# Minibinder variants against a Vibrio lipocalin-like domain-containing protein

The binder covers a largely hydrophobic surface on a lipocalin-like domain-containing protein from Vibrio, formed by strands, a neighboring helical stretch and loops that carry several acidic residues. The binder itself has 65 residues and three helices. All structures and outcomes here come from computation, not from experiment.

Target sequence: MKKVGLGIFLGSLLIGCSSDYEYQSASSEPRTMTYSEALLGGWQCSFSATYEDGTRMQIVSDDSFVRNGTSNSFGTLTIDINTDGLEETLEYSVASTGTWHFAENDKYLVMQANDIRIVNISHPGLDDIFDIGSMFPENISESAEVLDFTYDKITLRLESTSDTYSCARRQ

Starting binder sequence: MDLRKLPKIFQYVYAFVQVELAIYGLEERARRAIAQIENPKSREKVEEALAVALELRRERERRRR

Here is the predicted structure of the unmutated complex.
């Protein structure tokens, strides 16, 4: 059996790592932006996947990357269940902070989430019973290979899963 | 479901979702997901949540009877 989805994104984009940013251009050639400069600002990412058990997961988030190596993410996670006679839709508001940096001469984007907050939207009373945030480890790190990077789009391959993902710059 | 094929953050999301579904009777899925959580502190927390979910399920069943 296998995963049917496109495991984007950047749920790993809810994370980041601190970076040692240095932009240098000492040549006579026209200056080009470093990847660290190009990633700065706001991006919109979406992720959806359908799993073997009939669970469908979707996240849409607004992510921002800041010059000091920090990042912020805010979005909505929707989970559709249609399996074993159960049909339910779960919806959460998700916010996180983290760090980011490029490594290995810009071949990899390394990200870490250090603070993940989740609010149950579809069943808000369950937040009085479950502390969803406490179930995540103190930090979550992901590393992704940069496959392509233009002003408006970044394409990454997550090292952990080998899935390829793209995000678009927010206008 | 082999959680190792998911990005790390979604492994925890999937496991928690299975715990919420245990309220509706899908306990075994939750146990299988929890068994795959590598971080022991997180696994303990999700196990505690499953126990609460199962208590809620029993409470709902009593009220319907």
């Amino acid at each position: 059996m296998k995963k049917v989805g496109l495991g984007i994104f950047l749920g790993s984009l809810l994370i980041g790592c601190s970076s040692d940013y240095e932009y240098q251009s000492a040549s006579s050639e026209p200056r080009t932006m470093t990847y660290s400069e190009a990633l700065l600002g706001g991006w919109q990412c979406s992720f959806s996947a359908t799993y073997e058990d009939g669970t469908r997961m979707q996240i849409v988030s607004d992510d921002s990357f800041v010059r000091n190596g920090t990042s912020n993410s805010f979005g909505t996670l929707t989970i559709d269940i249609n399996t074993d006679g159960l049909e339910e839709t779960l919806e959460y508001s998700v916010a996180s902070t983290g760090t980011w940096h490029f490594a290995e001469n810009d071949k990899y984007l390394v990200m870490q989430a250090n603070d993940i907050r989740i609010v149950n939207i579809s069943h808000p009373g369950l937040d009085d019973i479950f502390d969803i945030g406490s179930m995540f480890p103190e930090n979550i790190s992901e590393s992704a290979e940069v496959l392509d990077f233009t002003y408006d789009k970044i394409t990454l391959r997550l090292e952990s899963t080998s899935d390829t993902y793209s995000c678009a710059r927010r206008q | 479901m082999d959680l190792r094929k998911l990005p790390k953050i979604f492994q925890y999301v999937y496991a928690f979702v299975q715990v919420e579904l245990a309220i509706y009777g899908l306990e075994e899925r939750a146990r299988r997901a929890i068994a795959q959580i590598e971080n022991p502190k997180s696994r303990e927390k999700v196990e505690e949540a499953l126990a609460v979910a199962l208590e809620l399920r029993r409470e709902r069943e009593r009220r319907r009877r």

Each round mutates the parent sequence, meaning the best-ranked binder so far, and is judged against it.

## The first helix and the acidic edge

Round 1. Evaluate K8G/Q18V: better binder, worse binder, or equivalent?

Result: A much worse binder is predicted. In the parent, Lys8 lies against target Ile140 and Glu142 and hydrogen-bonds to the latter through its backbone, while Gln18 has no consistent partner. The variant cannot be placed reliably. Glycine may cost both packing and helix stability, but the two mutations are not tested separately.

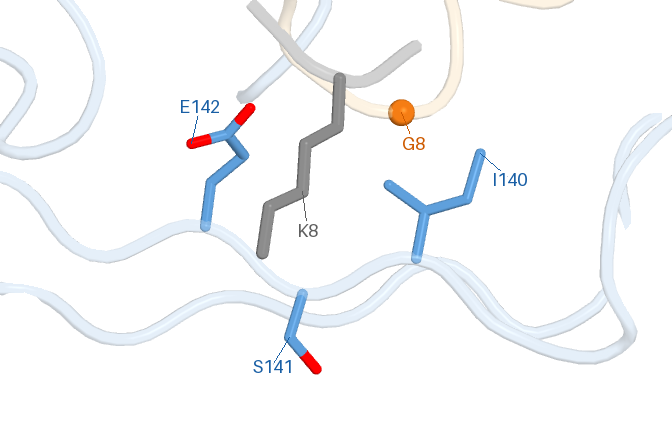
K8G overlaid on the parent's pose, with the old residue gray, the new one orange, and target Ile140, Ser141 and Glu142 blue. These views use one predicted model apiece and draw its polar contacts as dashes; the text follows the consensus of the predictions, so the two can differ.

Round 2. What happens to binding in the F10Y/R29T variant?

Result: It is predicted to fall sharply. Binder Phe10 touches target Ile59, and binder Arg29, in the second helix, forms a salt bridge with target Asp53. No dependable binding mode remains. A hydroxyl in hydrophobic surroundings, the lost charge, or both could be responsible.

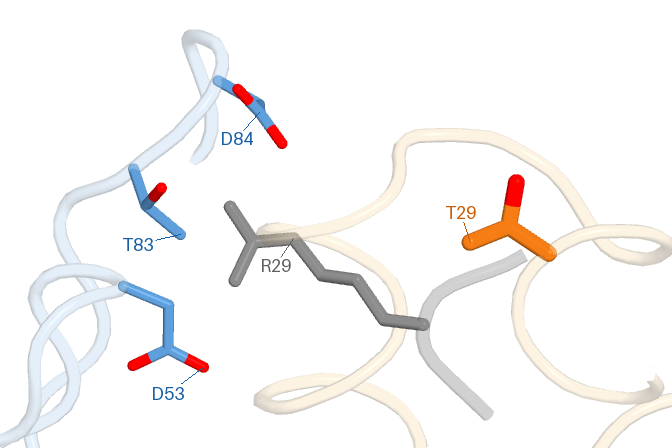
R29T overlaid on the parent's pose, near target Asp53, Thr83 and Asp84.

Round 3. Would the Q18K/L26N variant hurt the binder's grip on the target?

Result: Yes, it is expected to weaken binding greatly. Binder Leu26, in the loop after the first helix, rests on target Leu86, and the variant's placement is uncertain. Polar asparagine may suit that contact poorly, though the new lysine could also contribute.

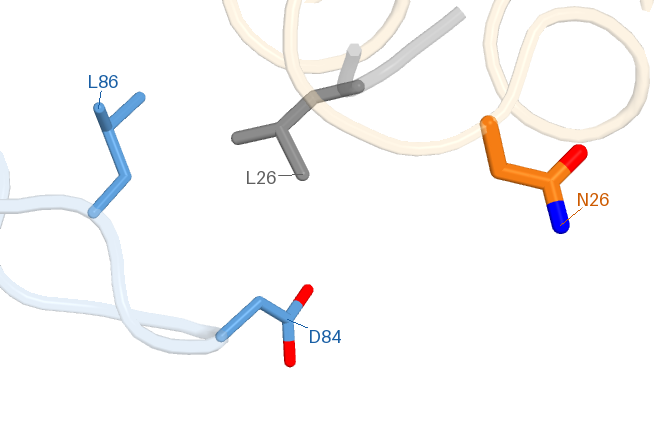
L26N overlaid on the parent's pose, beside target Asp84 and Leu86.

Round 4. Evaluate R29K: better binder, worse binder, or equivalent?

Result: A much worse binder, by prediction. Lysine keeps the charge that pairs with target Asp53, yet the complex becomes poorly defined. This suggests that arginine's reach, or its broad hydrogen-bonding group, matters beyond charge alone.

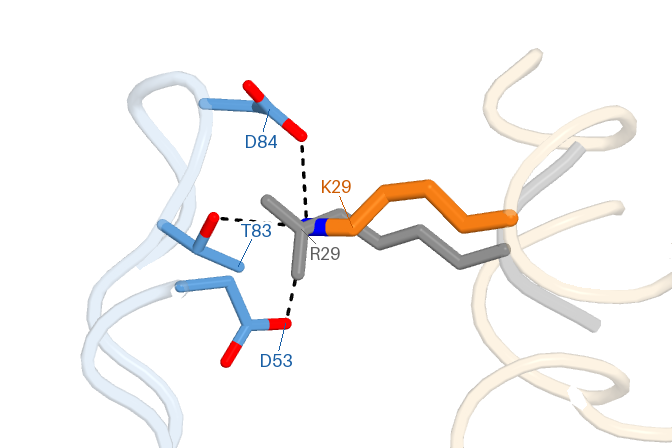
R29K with target Asp53, Thr83 and Asp84.

## The target's helical stretch

Round 5. What happens to binding in the F16Y variant?

Result: It is predicted to go down. Phe16, in the binder's first helix, nestles among target Tyr92, Ile132 and Met135. With tyrosine there is no clear docking arrangement, perhaps because this parent accommodates the added hydroxyl poorly.

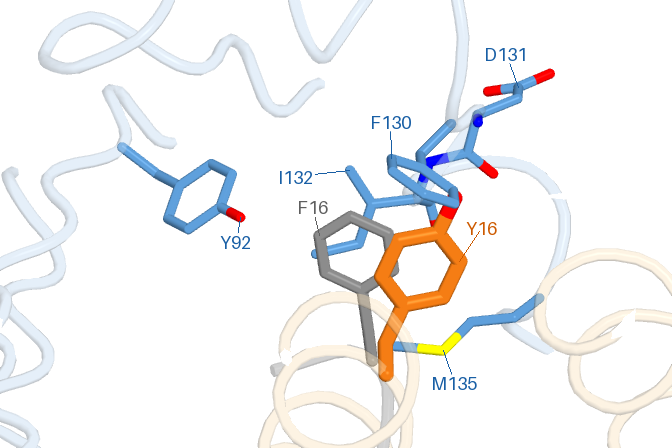
F16Y among target Tyr92, Phe130, Ile132 and Met135.

Round 6. Would K45R hurt the binder's grip on the target?

Result: Yes, modelled binding is far weaker. Lys45, in the binder's third helix, leans on target Ser134 and Met135. Arginine's bulkier tip may fit badly, but the variant's position is too uncertain to show a cause.

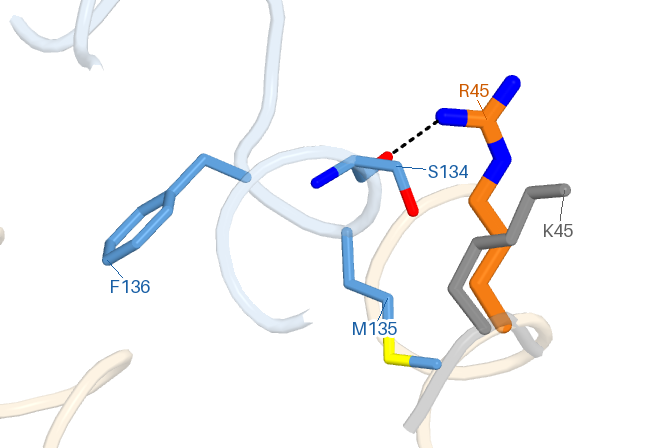
K45R beside target Ser134, Met135 and Phe136.

## The binder's N-terminal loop and third helix

Round 7. Evaluate M1Y: better binder, worse binder, or equivalent?

Result: A worse binder is predicted. Binder Met1 lies against target Tyr51, whereas the variant yields no trustworthy contacts. A flexible side chain may settle here more easily than a rigid ring.

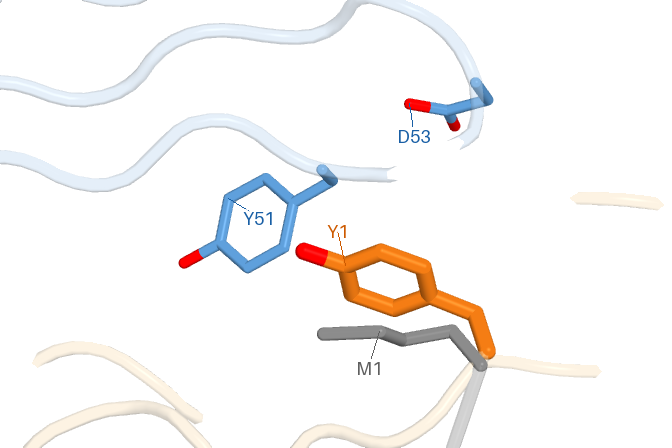
M1Y near target Tyr51 and Asp53.

Round 8. What happens to binding in the P7K variant?

Result: It is expected to drop steeply. Binder Pro7 meets target Leu158 just before the first helix, and lysine leaves the docking unresolved. Proline probably supplies both a compact nonpolar contact and a restrained backbone.

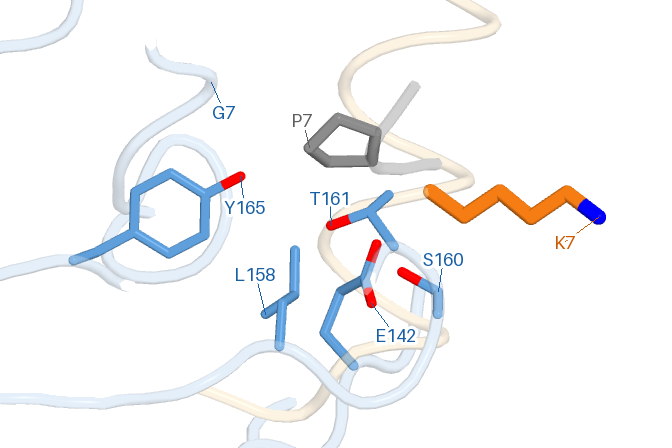
P7K overlaid on the parent's pose, near target Glu142, Leu158 and Thr161.

Round 9. Would S42G hurt the binder's grip on the target?

Result: Yes, a large loss of binding is predicted. Ser42, in the binder's third helix, hydrogen-bonds to the backbone of target Met135. Glycine lacks the hydroxyl and tends to loosen helices, either of which might explain why no convincing complex emerges. The starting sequence remains the parent.

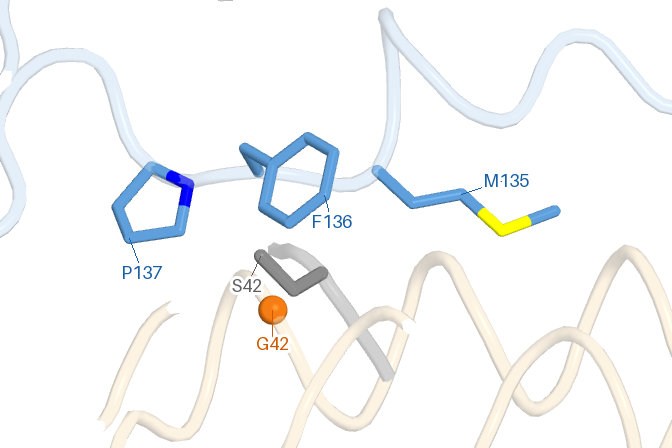
S42G beside target Met135, Phe136 and Pro137.

Round 10. Evaluate R4K/L6M: better binder, worse binder, or equivalent?

Result: A much better binder is predicted, and both mutations enter the parent sequence. Binder Arg4 has no regular partner, while its replacement just grazes target Ser160 and Thr161. Binder Met6 keeps leucine's contact with target Tyr51.

Nearby, binder Met1 gains contact with target Asp53, binder Lys5 forms a salt bridge with target Glu52, and binder Pro7 reaches target Phe47. Binder Glu20 loses its hydrogen bond to target Asn120, and binder Ile23 and Arg29 lose packing against target Leu126 and Asp53, respectively. The N-terminal loop seems to seat better, but neither mutation can be credited alone.

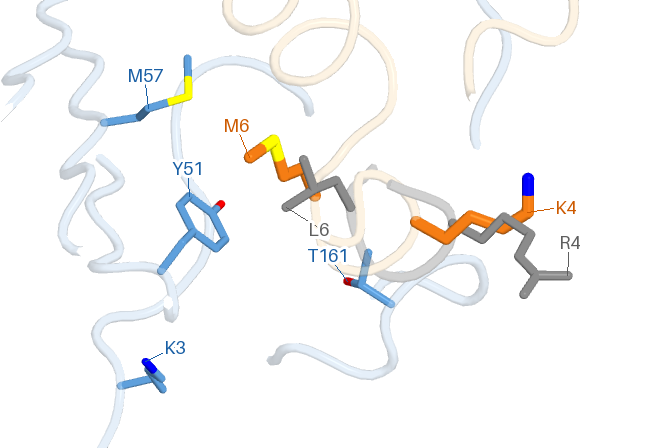
R4K/L6M with target Tyr51, Met57 and Thr161.

Round 11. What happens to binding in the P7Y variant?

Result: Computed binding falls sharply. Binder Pro7 now touches target Phe47 as well as Leu158, and the tyrosine variant cannot be positioned with confidence. Since an aromatic ring and a lysine both fare badly, proline's shape is probably what counts.

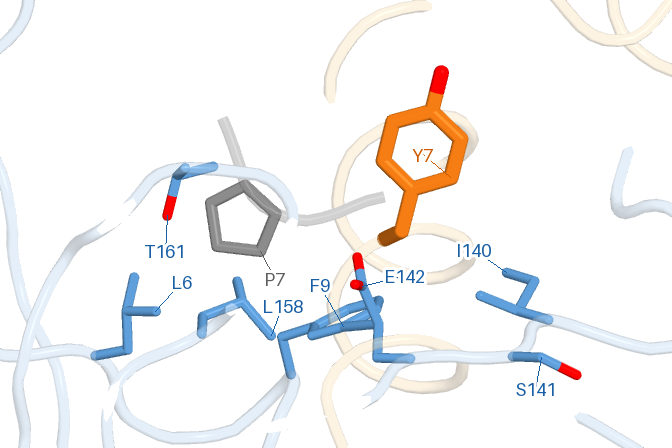
P7Y overlaid on the parent's pose, near target Ile140, Glu142 and Leu158.

## Around target Met135 and Pro137

Round 12. Would V46L hurt the binder's grip on the target?

Result: No, it is predicted to improve it, and V46L is carried forward. Valine and leucine both contact target Met135 from the third helix. Leucine may fill the space better or favor the helix, but the unchanged contacts do not explain the gain.

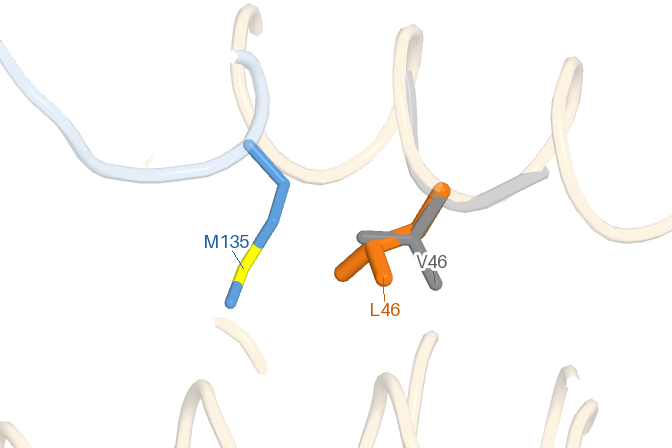
V46L against target Met135.

Round 13. Evaluate N39L/L46W: better binder, worse binder, or equivalent?

Result: A far worse binder is expected. The parent's loop residue Asn39 touches target Pro137, and its Leu46 touches target Met135. The variant has no well-defined placement. Tryptophan may be too large, or the loop may need asparagine, and this round cannot distinguish the two.

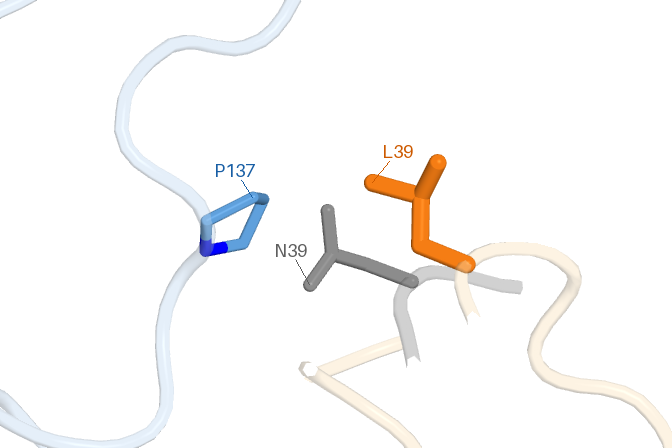
N39L beside target Pro137.

Round 14. What happens to binding in the Y12W variant?

Result: It is predicted to go down a great deal. Tyr12, in the binder's first helix, contacts target Met135, Phe136, Pro137 and Ile140, and tryptophan keeps all but Met135. Binder Val17 also loses target Ile81, although binder Phe16 regains target Tyr92 and binder Glu20 again bonds to target Asn120. The larger ring may shift the helix, but these modest changes hardly account for so large a loss.

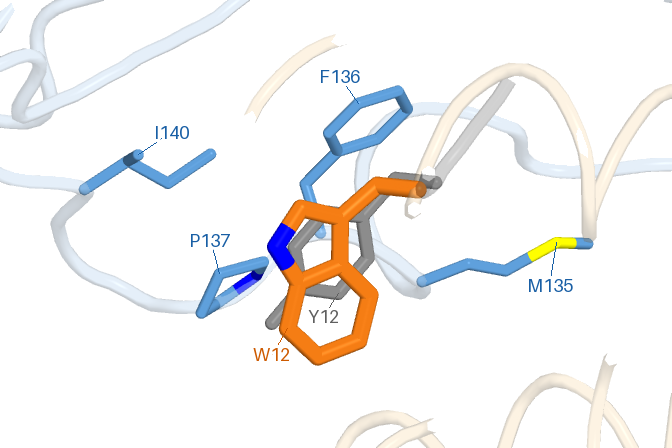
Y12W with target Met135, Phe136, Pro137 and Ile140.

## Around target Tyr92 and Phe130

Round 15. Would E20L hurt the binder's grip on the target?

Result: No, modelled binding improves, and E20L joins the parent sequence. Glu20, in the binder's first helix, hydrogen-bonds to target Tyr92 and touches target Phe130. Leucine gives up that bond and lies against both Leu126 and Phe130 of the target, plausibly sparing the cost of burying a charge.

Binder Val13, Tyr14 and Tyr24 gain packing with target Ile79, Asp53 and Leu86, respectively. Binder Val17, Leu21 and Leu56 lose it with target Tyr92, Leu86 and Ile129.

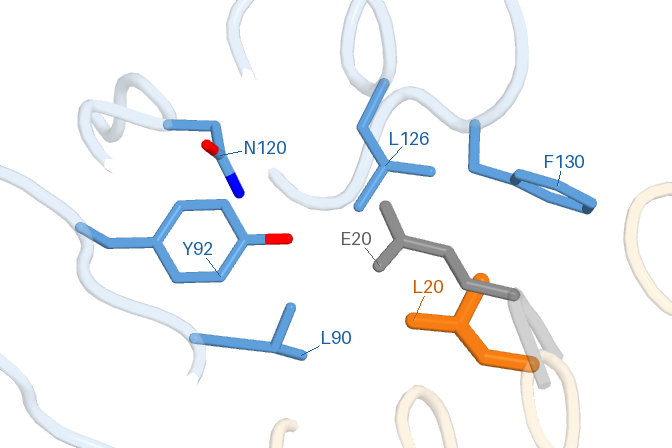
E20L among target Tyr92, Asn120, Leu126 and Phe130.

Round 16. Evaluate F16Y in this parent: better binder, worse binder, or equivalent?

Result: About equivalent in predicted binding, so the parent keeps Phe16. Tyrosine retains the contacts with target Phe130, Ile132 and Met135, and adds packing and a hydrogen bond with target Tyr92. That bond may only repay the cost of taking the hydroxyl out of water. The contrast with round 5 suggests that context matters, possibly through neighboring binder Leu20, though the parents differ elsewhere too.

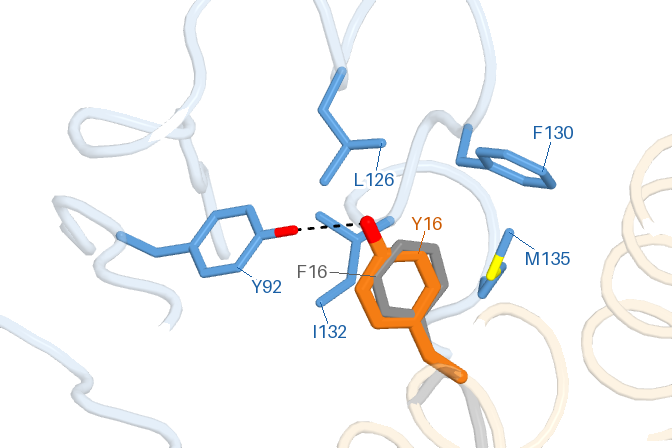
F16Y with target Tyr92, Leu126, Phe130, Ile132 and Met135.

## The whole interface

The top-ranked variant is R4K/L6M/E20L/V46L. Its interface is modelled with confidence, and it is predicted to bind far better than the starting design.

Final binder sequence: MDLKKMPKIFQYVYAFVQVLLAIYGLEERARRAIAQIENPKSREKLEEALAVALELRRERERRRR

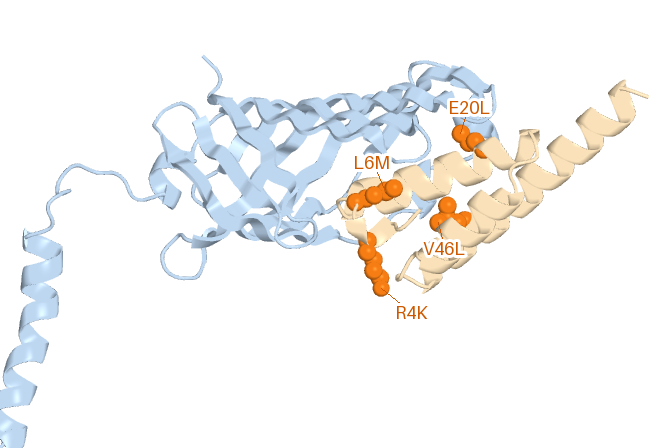
The final complex, with the target pale blue, the binder pale orange, and side chains that differ from the start as orange spheres.

The predictions favor a hydrophobic face on the binder's first helix. Its Ile9, Phe10, Val13, Val17 and Leu21 cover the target's strands, its Tyr12 sits by target Pro137, and its Phe16 and Leu20 meet target Phe130. Around target Met135, the preferred binder residues are a hydrogen-bonding Ser42, Lys45 and a medium-sized aliphatic Leu46. At the edges, they are Arg29, paired with target Asp53 and Asp84, and a loop carrying Met1, Pro7 and the Lys4/Met6 combination.

The predictions argue against replacing binder Pro7, removing the Ser42 hydroxyl, enlarging Tyr12 to tryptophan, or putting tyrosine at position 1. They also disfavor treating lysine and arginine as interchangeable at binder positions 29 and 45, and prefer nonpolar packing to a charged hydrogen-bonding group at position 20.